# Substitutions in a minibinder against an SRPBCC family protein

The target is an SRPBCC family protein: MKHSGSIVINKSIELVARLFADPANLKEYQDGFQRKELISGESGKNGAVSKMYYDDGKRKMELTETITSNNLPHSFEAFYHHKHMDNTMKCNFTALDENSTRYDYEFEYTRIDWVMPKLMAVLFPGMYRKHGDKWMQQFKDFVERND

The starting minibinder is: MSLDEKLFEIILESKAEGLSDSKVLQKIDRAIDEYEAAGDPKYADDVDFFSDLLIMFGYNAKDSN

Computed backbone of the complex, before any changes:
């Protein structure tokens, strides 16, 4: 199951990519993000493995991120492992001019252990889209309030 | 009834009623809460799975009100 989104950020590609690359900024645009802990490899490099922790005030979750390709400022790809689900995230940044950048993302669930989430995706496709689009908009808002 | 059977029921009824995605997630959240409170170890893995699924969908209980 795959979906994608696109948005224009009114800042330079260099600023966009710099802010995207710093894990300290994740709490500014990812709901519930708590911390990212490097497990192996070198932070930000291909093959780096990190644990990510989320808490929505009620429930807690953890994911394992593996960076599969870091070609910033132009692109970033990672694989996310959860006990019950795996997904990929692909991000592309395109300079439209010196002060605007198009941010494109592609999100794909590559493993889902139970049939019910697949049924939800078929019957309520907007549910999956809203998650990715929300965080994309929050990233745009975060970047644009940075000078 | 297992939690996944309960959730199938919620999803199918919600689709038939034309409920919004937000309201469907709220019903799922409440069902998970009920099974968690009941504490039946037979369904503990279901509770764990569907709780994480809600977070992965970006559901925020604070924003659902």
């Amino acid at each position: 199951m795959k979906h994608s989104g696109s948005i224009v950020i009114n800042k330079s590609i260099e600023l966009v990519a710099r802010l995207f690359a710093d894990p300290a900024n994740l709490k500014e645009y990812q709901d519930g993000f708590q911390r990212k802990e490097l497990i192996s490899g070198e932070s930000g490099k291909n093959g780096a493995v990190s644990k990510m922790y989320y808490d929505d005030g009620k429930r807690k979750m953890e994911l394992t991120e593996t960076i599969t390709s870091n070609n910033l400022p132009h692109s970033f790809e990672a694989f996310y492992h959860h006990k019950h689900m795996d997904n990929t995230m692909k991000c592309n940044f395109t300079a439209l001019d010196e002060n605007s950048t198009r941010y494109d993302y592609e999100f794909e669930y590559t493993r889902i252990d139970w049939v019910m989430p697949k049924l939800m995706a078929v019957l309520f496709p907007g549910m999956y889209r809203k998650h990715g689009d929300k965080w994309m908009q929050q990233f745009k808002d975060f970047v644009e309030r940075n000078d | 009834m297992s939690l996944d059977e309960k959730l199938f029921e919620i999803i199918l009824e919600s689709k038939a009623e034309g409920l919004s995605d937000s309201k469907v997630l709220q019903k799922i959240d409440r069902a998970i809460d009920e099974y968690e409170a009941a504490g039946d170890p037979k369904y503990a893995d279901d509770v764990d799975f569907f709780s994480d699924l809600l977070i992965m969908f970006g559901y925020n209980a604070k924003d659902s009100n």

All structures and outcomes here are computed, with binding judged from modelled interfaces rather than measured.

## L7->F and I28->L

What happens when the binder takes L7->F in helix 1 and I28->L in helix 2? The design ranks about level with the parent sequence, which stays in place. F7 rests against the target's M116 as leucine did, while L28 only grazes the target's M120.

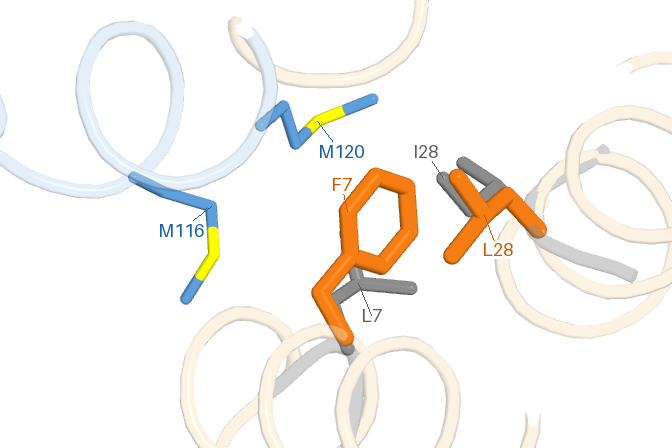
L7->F and I28->L beside target M116 and M120, with old side chains gray, new ones orange and target residues blue. In every panel, a dashed line is a polar contact in that particular model; the discussion ignores those that don't recur across predictions.

## I32->Q

Does a polar side chain in helix 2, I32->Q, make a difference? The predicted effect is neutral, and the substitution is not kept. Glutamine still lies against the target's R59 and adds a hydrogen bond to it. Binder D33 and S51 lose their polar links to that arginine, so the changes may cancel.

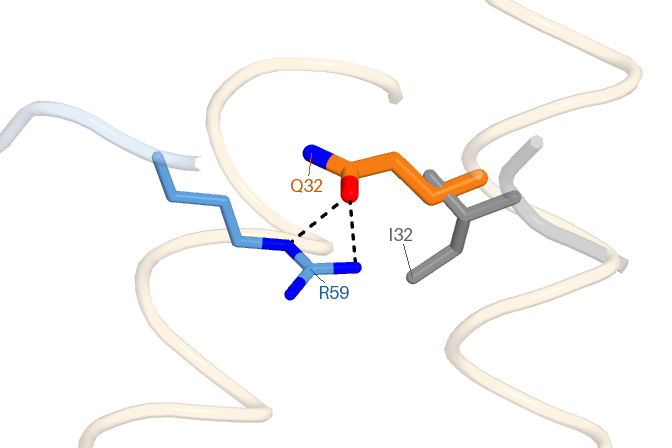
I32->Q next to target R59.

## D29->W

How does D29->W, also in helix 2, fare? It underperforms in silico, so D29 stays. The aspartate forms salt bridges with the target's K58 and R59, whereas the tryptophan cannot be placed reliably. Losing the negative charge beside this basic pair is the likely cost.

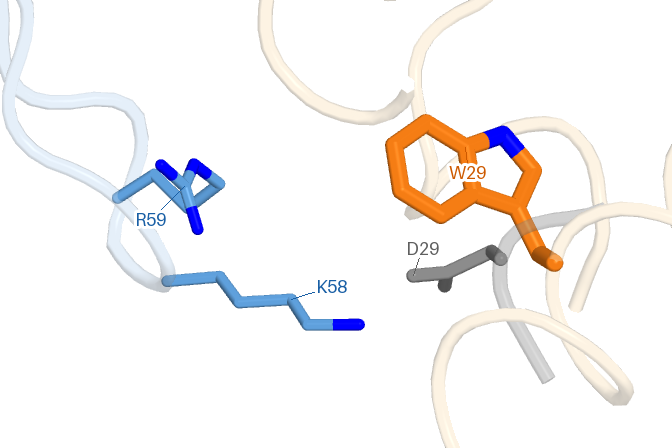
D29->W with target K58 and R59.

## K15->G and F49->S

What if two large side chains shrink, through K15->G in helix 1 and F49->S in helix 3? The design comes out about even in the prediction, and neither is retained. Glycine gives up lysine's hydrogen bond to the target's L123 backbone. Serine loses the ring's contacts with target M85 and P117, but stays against H84 and W114 and hydrogen-bonds to H84, which may compensate.

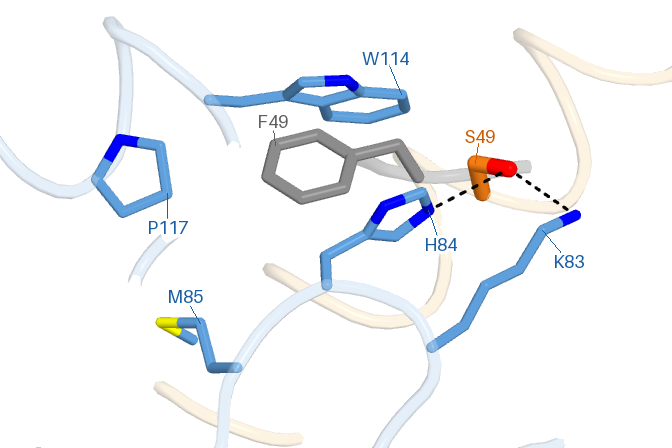
F49->S among target H84, M85, W114 and P117.

## I32->H and D48->W

Where do I32->H in helix 2 and D48->W in helix 3 leave the design? It ranks about the same, and the parent sequence stands. H32 adds a hydrogen bond to the target's R59, while W48 gives up a salt bridge to target K83 and a hydrogen bond to H84. Gain and loss may balance, or both may matter little.

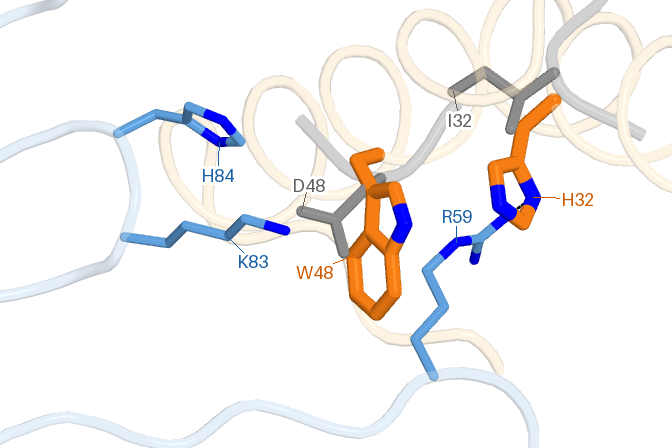
D48->W and I32->H near target R59, K83 and H84.

## D46->E and F57->L

What follows from D46->E and F57->L, both in helix 3? The design ranks far better and becomes the parent sequence. E46 still meets the target's W114, and L57 keeps target M127 and Y128 while leaving M120. Elsewhere, binder D4 gains hydrogen bonds to the backbone of target V115 and M116. The binder may sit more favorably as a whole, but neither substitution can be credited alone.

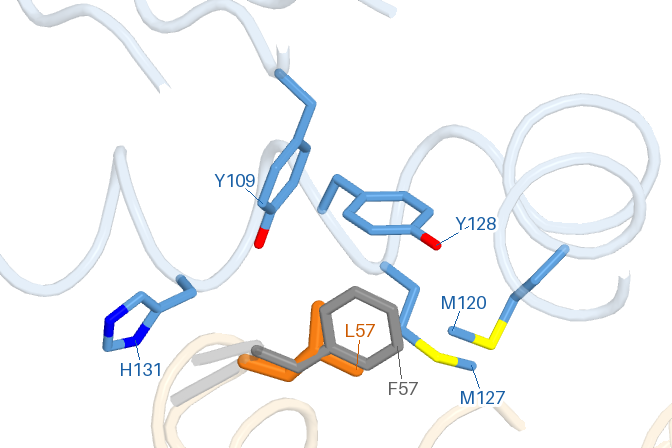
F57->L amid target M120, M127 and Y128.

## L12->K and E46->F

How do L12->K in helix 1 and E46->F in helix 3 compare? Their predicted effect is negative, and both are dropped. L12 touches the target's L119, but lysine finds no lasting partner. F46 remains against target W114, while binder D4 loses its hold on W114 and V115. Either substitution could be responsible.

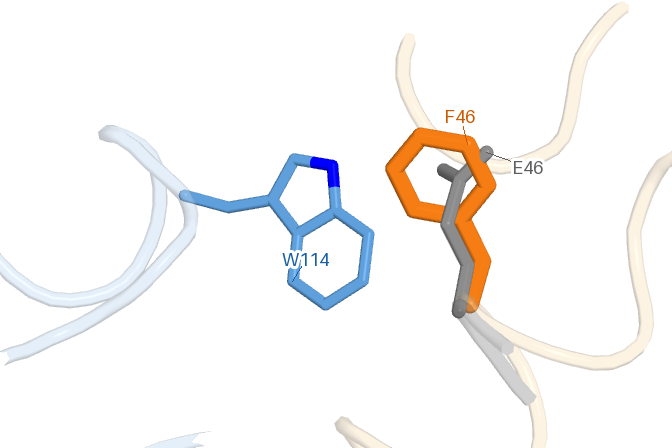
E46->F beside target W114.

## D4->I

What does D4->I do near the start of helix 1? The design comes out behind in the prediction, so D4 remains. Isoleucine still touches the target's W114, but its side chain cannot accept hydrogen bonds from the backbone of target V115 and M116. These residues begin a helix, where exposed amide groups suit a carboxylate, which probably explains the preference.

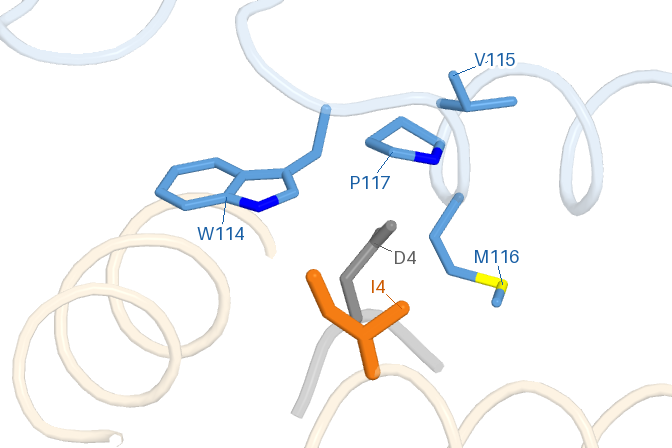
D4->I with target W114, V115, M116 and P117.

## I11->L

Does moving a methyl branch in helix 1, I11->L, matter? The design performs much like the parent sequence in silico and is set aside. Leucine keeps the target's M116, L119, M120 and F124, though it loses L123. This hydrophobic patch seems to accept either shape.

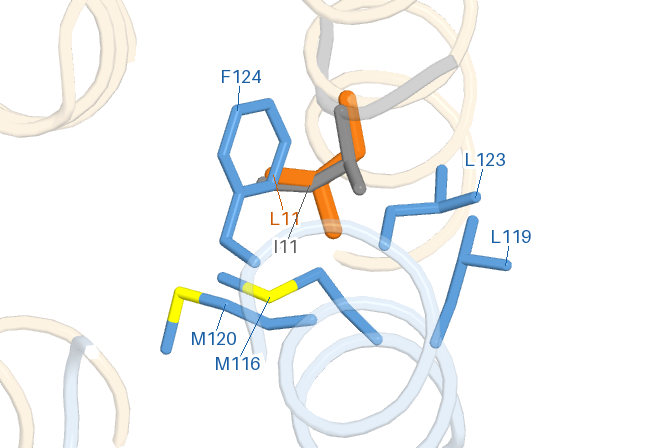
I11->L against target M116, L119, M120, L123 and F124.

## D21->N

And if D21->N removes a charge from helix 2? The ranking is essentially unchanged, and D21 stays. Asparagine keeps the contact with the target's M127 but loses the salt bridge to its K130, suggesting that this ion pair contributes little.

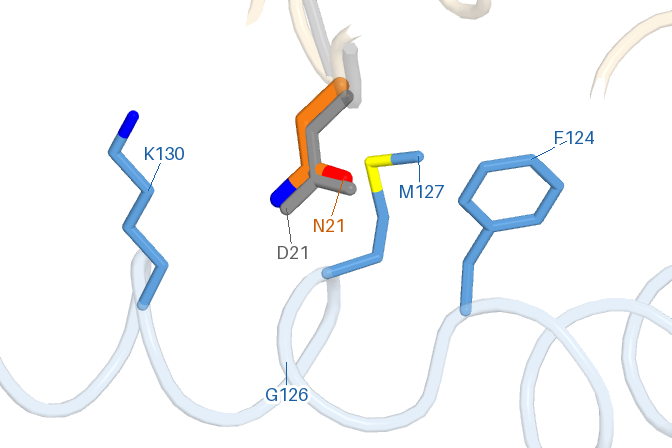
D21->N near target M127 and K130.

## D52->A

What about removing a charge from helix 3, with D52->A? This design outperforms the parent sequence in silico and replaces it. Alanine still sits against the target's M61 and H82, although the hydrogen bond to H82 is gone, and binder D29, I32 and L54 gain contacts with target R59. Holding a carboxylate beside methionine may cost more in lost hydration than the hydrogen bond repays.

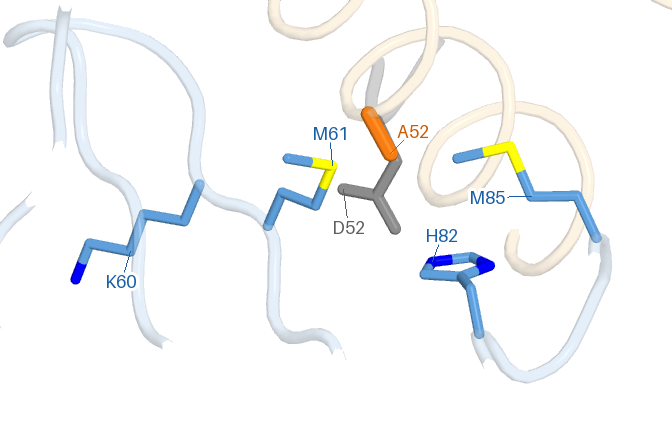
D52->A beside target M61, H82 and M85.

## L53->W and I55->W

How does helix 3 fare with two tryptophans, L53->W and I55->W? The design ranks worse and is not kept. W53 reaches beyond the target's P117 to M116, M120 and Y128, while W55 leaves target R59 and K60 for neighbors including Y54 and D56. Binder D4 loses its hydrogen bonds to the target backbone, so the added bulk may shift the binder out of position.

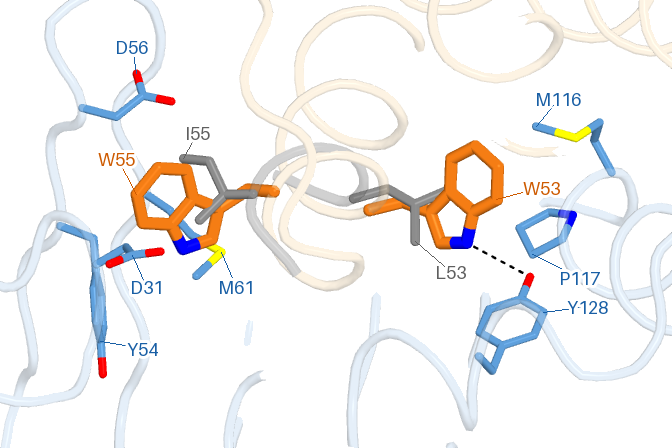
I55->W and L53->W among target Y54, D56, M61, M116, P117 and Y128.

## L7->K

What is the effect of L7->K in helix 1? The predicted effect is strongly negative, and L7 is retained. Lysine still contacts the target's M116, but binder D4 loses target V115 and binder L12 loses target L119. Since phenylalanine is tolerated here in an earlier design, the likely problem is a charge against a nonpolar surface.

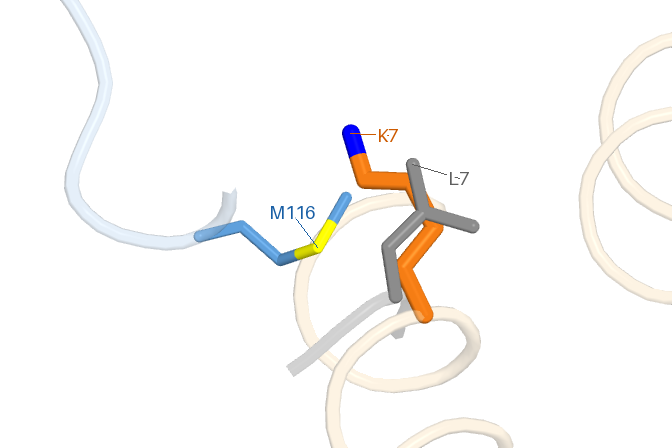
L7->K next to target M116.

## I32->Y and I55->Q

Where does a design with I32->Y in helix 2 and I55->Q in helix 3 land? It comes out far behind in the prediction and is discarded. Y32 lies along the target's K58 and R59, and Q55 hydrogen-bonds to the R59 backbone but loses K60. Binder F8 and I11 also lose hydrophobic contacts, hinting at a wider shift that cannot be assigned to either substitution.

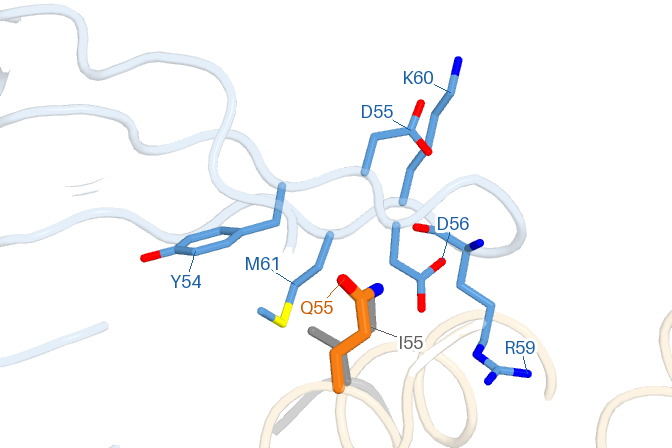
I55->Q with target R59, K60 and M61.

## F8->I

What comes of trading a ring for a branched chain in helix 1, F8->I? The predicted effect is strongly positive, making this the new parent sequence. Isoleucine keeps the target's V115 and L119 and adds M116, although binder I11 and S14 lose target F124. The compact side chain probably fits this target helix more closely.

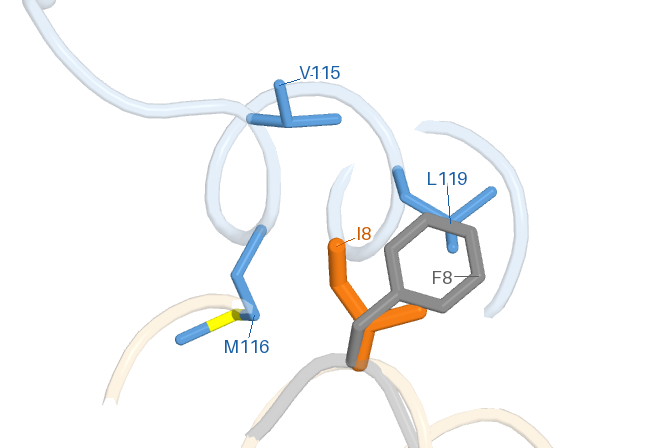
F8->I against target V115, M116 and L119.

## L54->E and M56->L

How do L54->E and M56->L in helix 3 perform? Together they underperform in silico, and neither is carried forward. E54 turns a nonpolar contact with the target's R59 into a salt bridge, while binder S51 loses its hydrogen bond there. L56 keeps target M61 and M85 but misses F107 and Y109. These losses may outweigh the new ion pair.

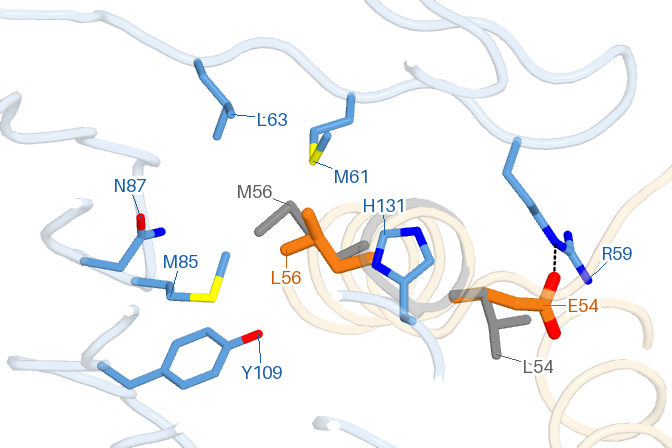
M56->L and L54->E near target R59, M61, M85 and Y109.

## F49->A and L54->F

What if helix 3 takes F49->A and L54->F? The design ranks far worse, leaving the parent sequence in place. A49 loses the target's M85, I112 and P117, F54 only brushes target R59 and M120, and binder D4 loses target W114 and V115. An earlier design tolerates serine at position 49, so the missing ring alone may not explain the drop.

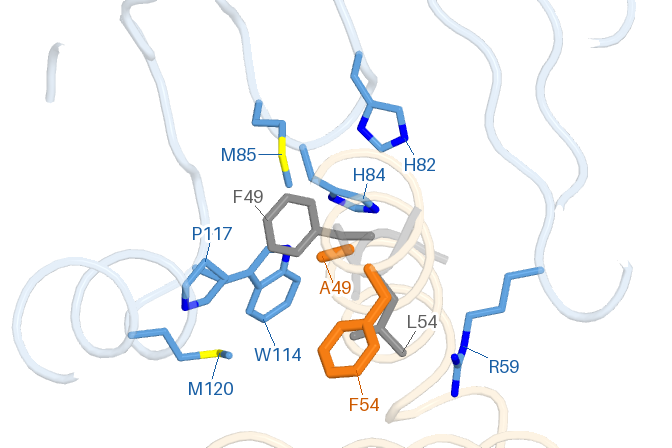
F49->A and L54->F among target R59, H84, M85, W114, P117 and M120.

## K15->R

Does exchanging one positive charge for another in helix 1, K15->R, change anything? The predicted effect is negligible, and K15 stays. Arginine rests on the target's L123 and F124 without lysine's hydrogen bond to the backbone. As with glycine here, that bond appears dispensable.

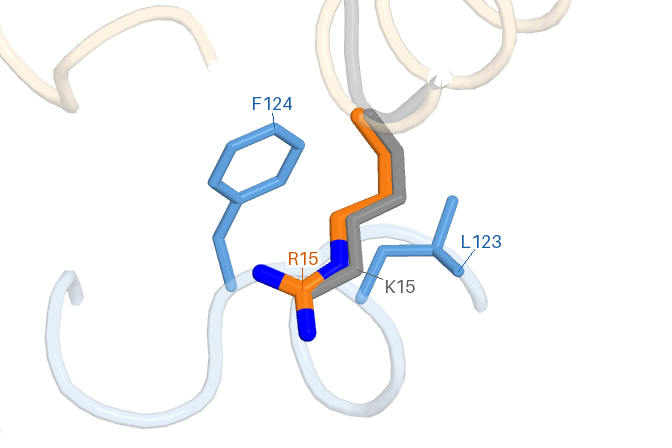
K15->R beside target L123 and F124.

## I55->A

What happens when I55->A shortens a side chain in helix 3? The design comes out behind in the prediction, so I55 remains. Isoleucine spans the target's Y54, R59, K60 and M61, whereas alanine only skims D56 and R59. Designs with tryptophan or glutamine here also rank worse, albeit with other substitutions, suggesting a preference for a medium-sized hydrophobic residue.

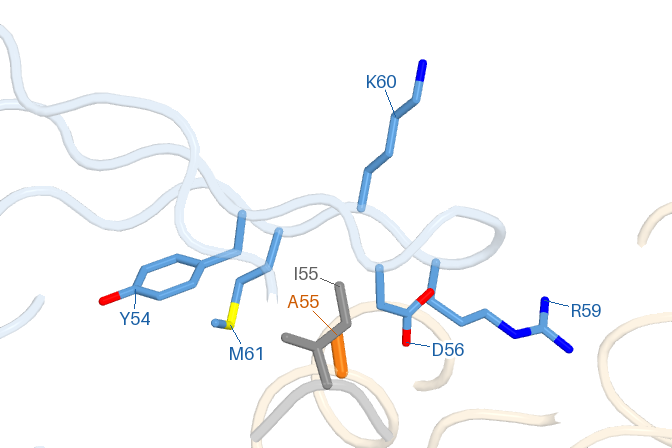
I55->A with target Y54, D56, R59, K60 and M61.

## What does this target want from a binder?

The best design overall carries F8->I, D46->E, D52->A and F57->L. It ranks far better than the start, and its interface is predicted with confidence.

Its sequence is: MSLDEKLIEIILESKAEGLSDSKVLQKIDRAIDEYEAAGDPKYADEVDFFSALLIMLGYNAKDSN

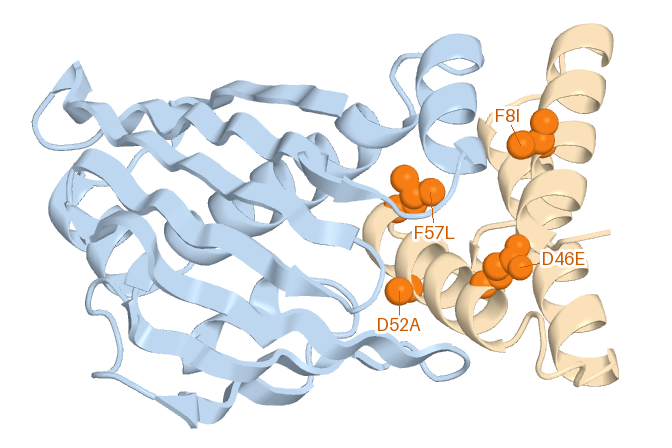
The final complex, with the target pale blue, the binder pale orange and side chains that differ from the start as orange spheres.

On binder helix 1, the predictions favor aspartate at position 4, bonded to the backbone of target V115 and M116. Nonpolar residues at 7, 8, 11 and 12 then cover the target helix from V115 to L123, with isoleucine much preferred to phenylalanine at 8. On helix 2, they favor keeping the acid at 29 opposite target K58 and R59, while the charge at binder position 21 seems optional.

On helix 3, they favor alanine over aspartate at 52 and isoleucine at 55, both against target M61. Binder E46 and L57 are supported as a pair. Binder F49, L53, L54 and M56 complete the nonpolar face, although none is varied alone.

The predictions argue against lysine at 7, replacing the acids at 4 or 29 with hydrophobic residues, trimming 55, or placing tryptophans at both 53 and 55. A new hydrogen bond or salt bridge is no guarantee of stronger predicted binding, and the fit of the nonpolar surfaces often appears to matter more.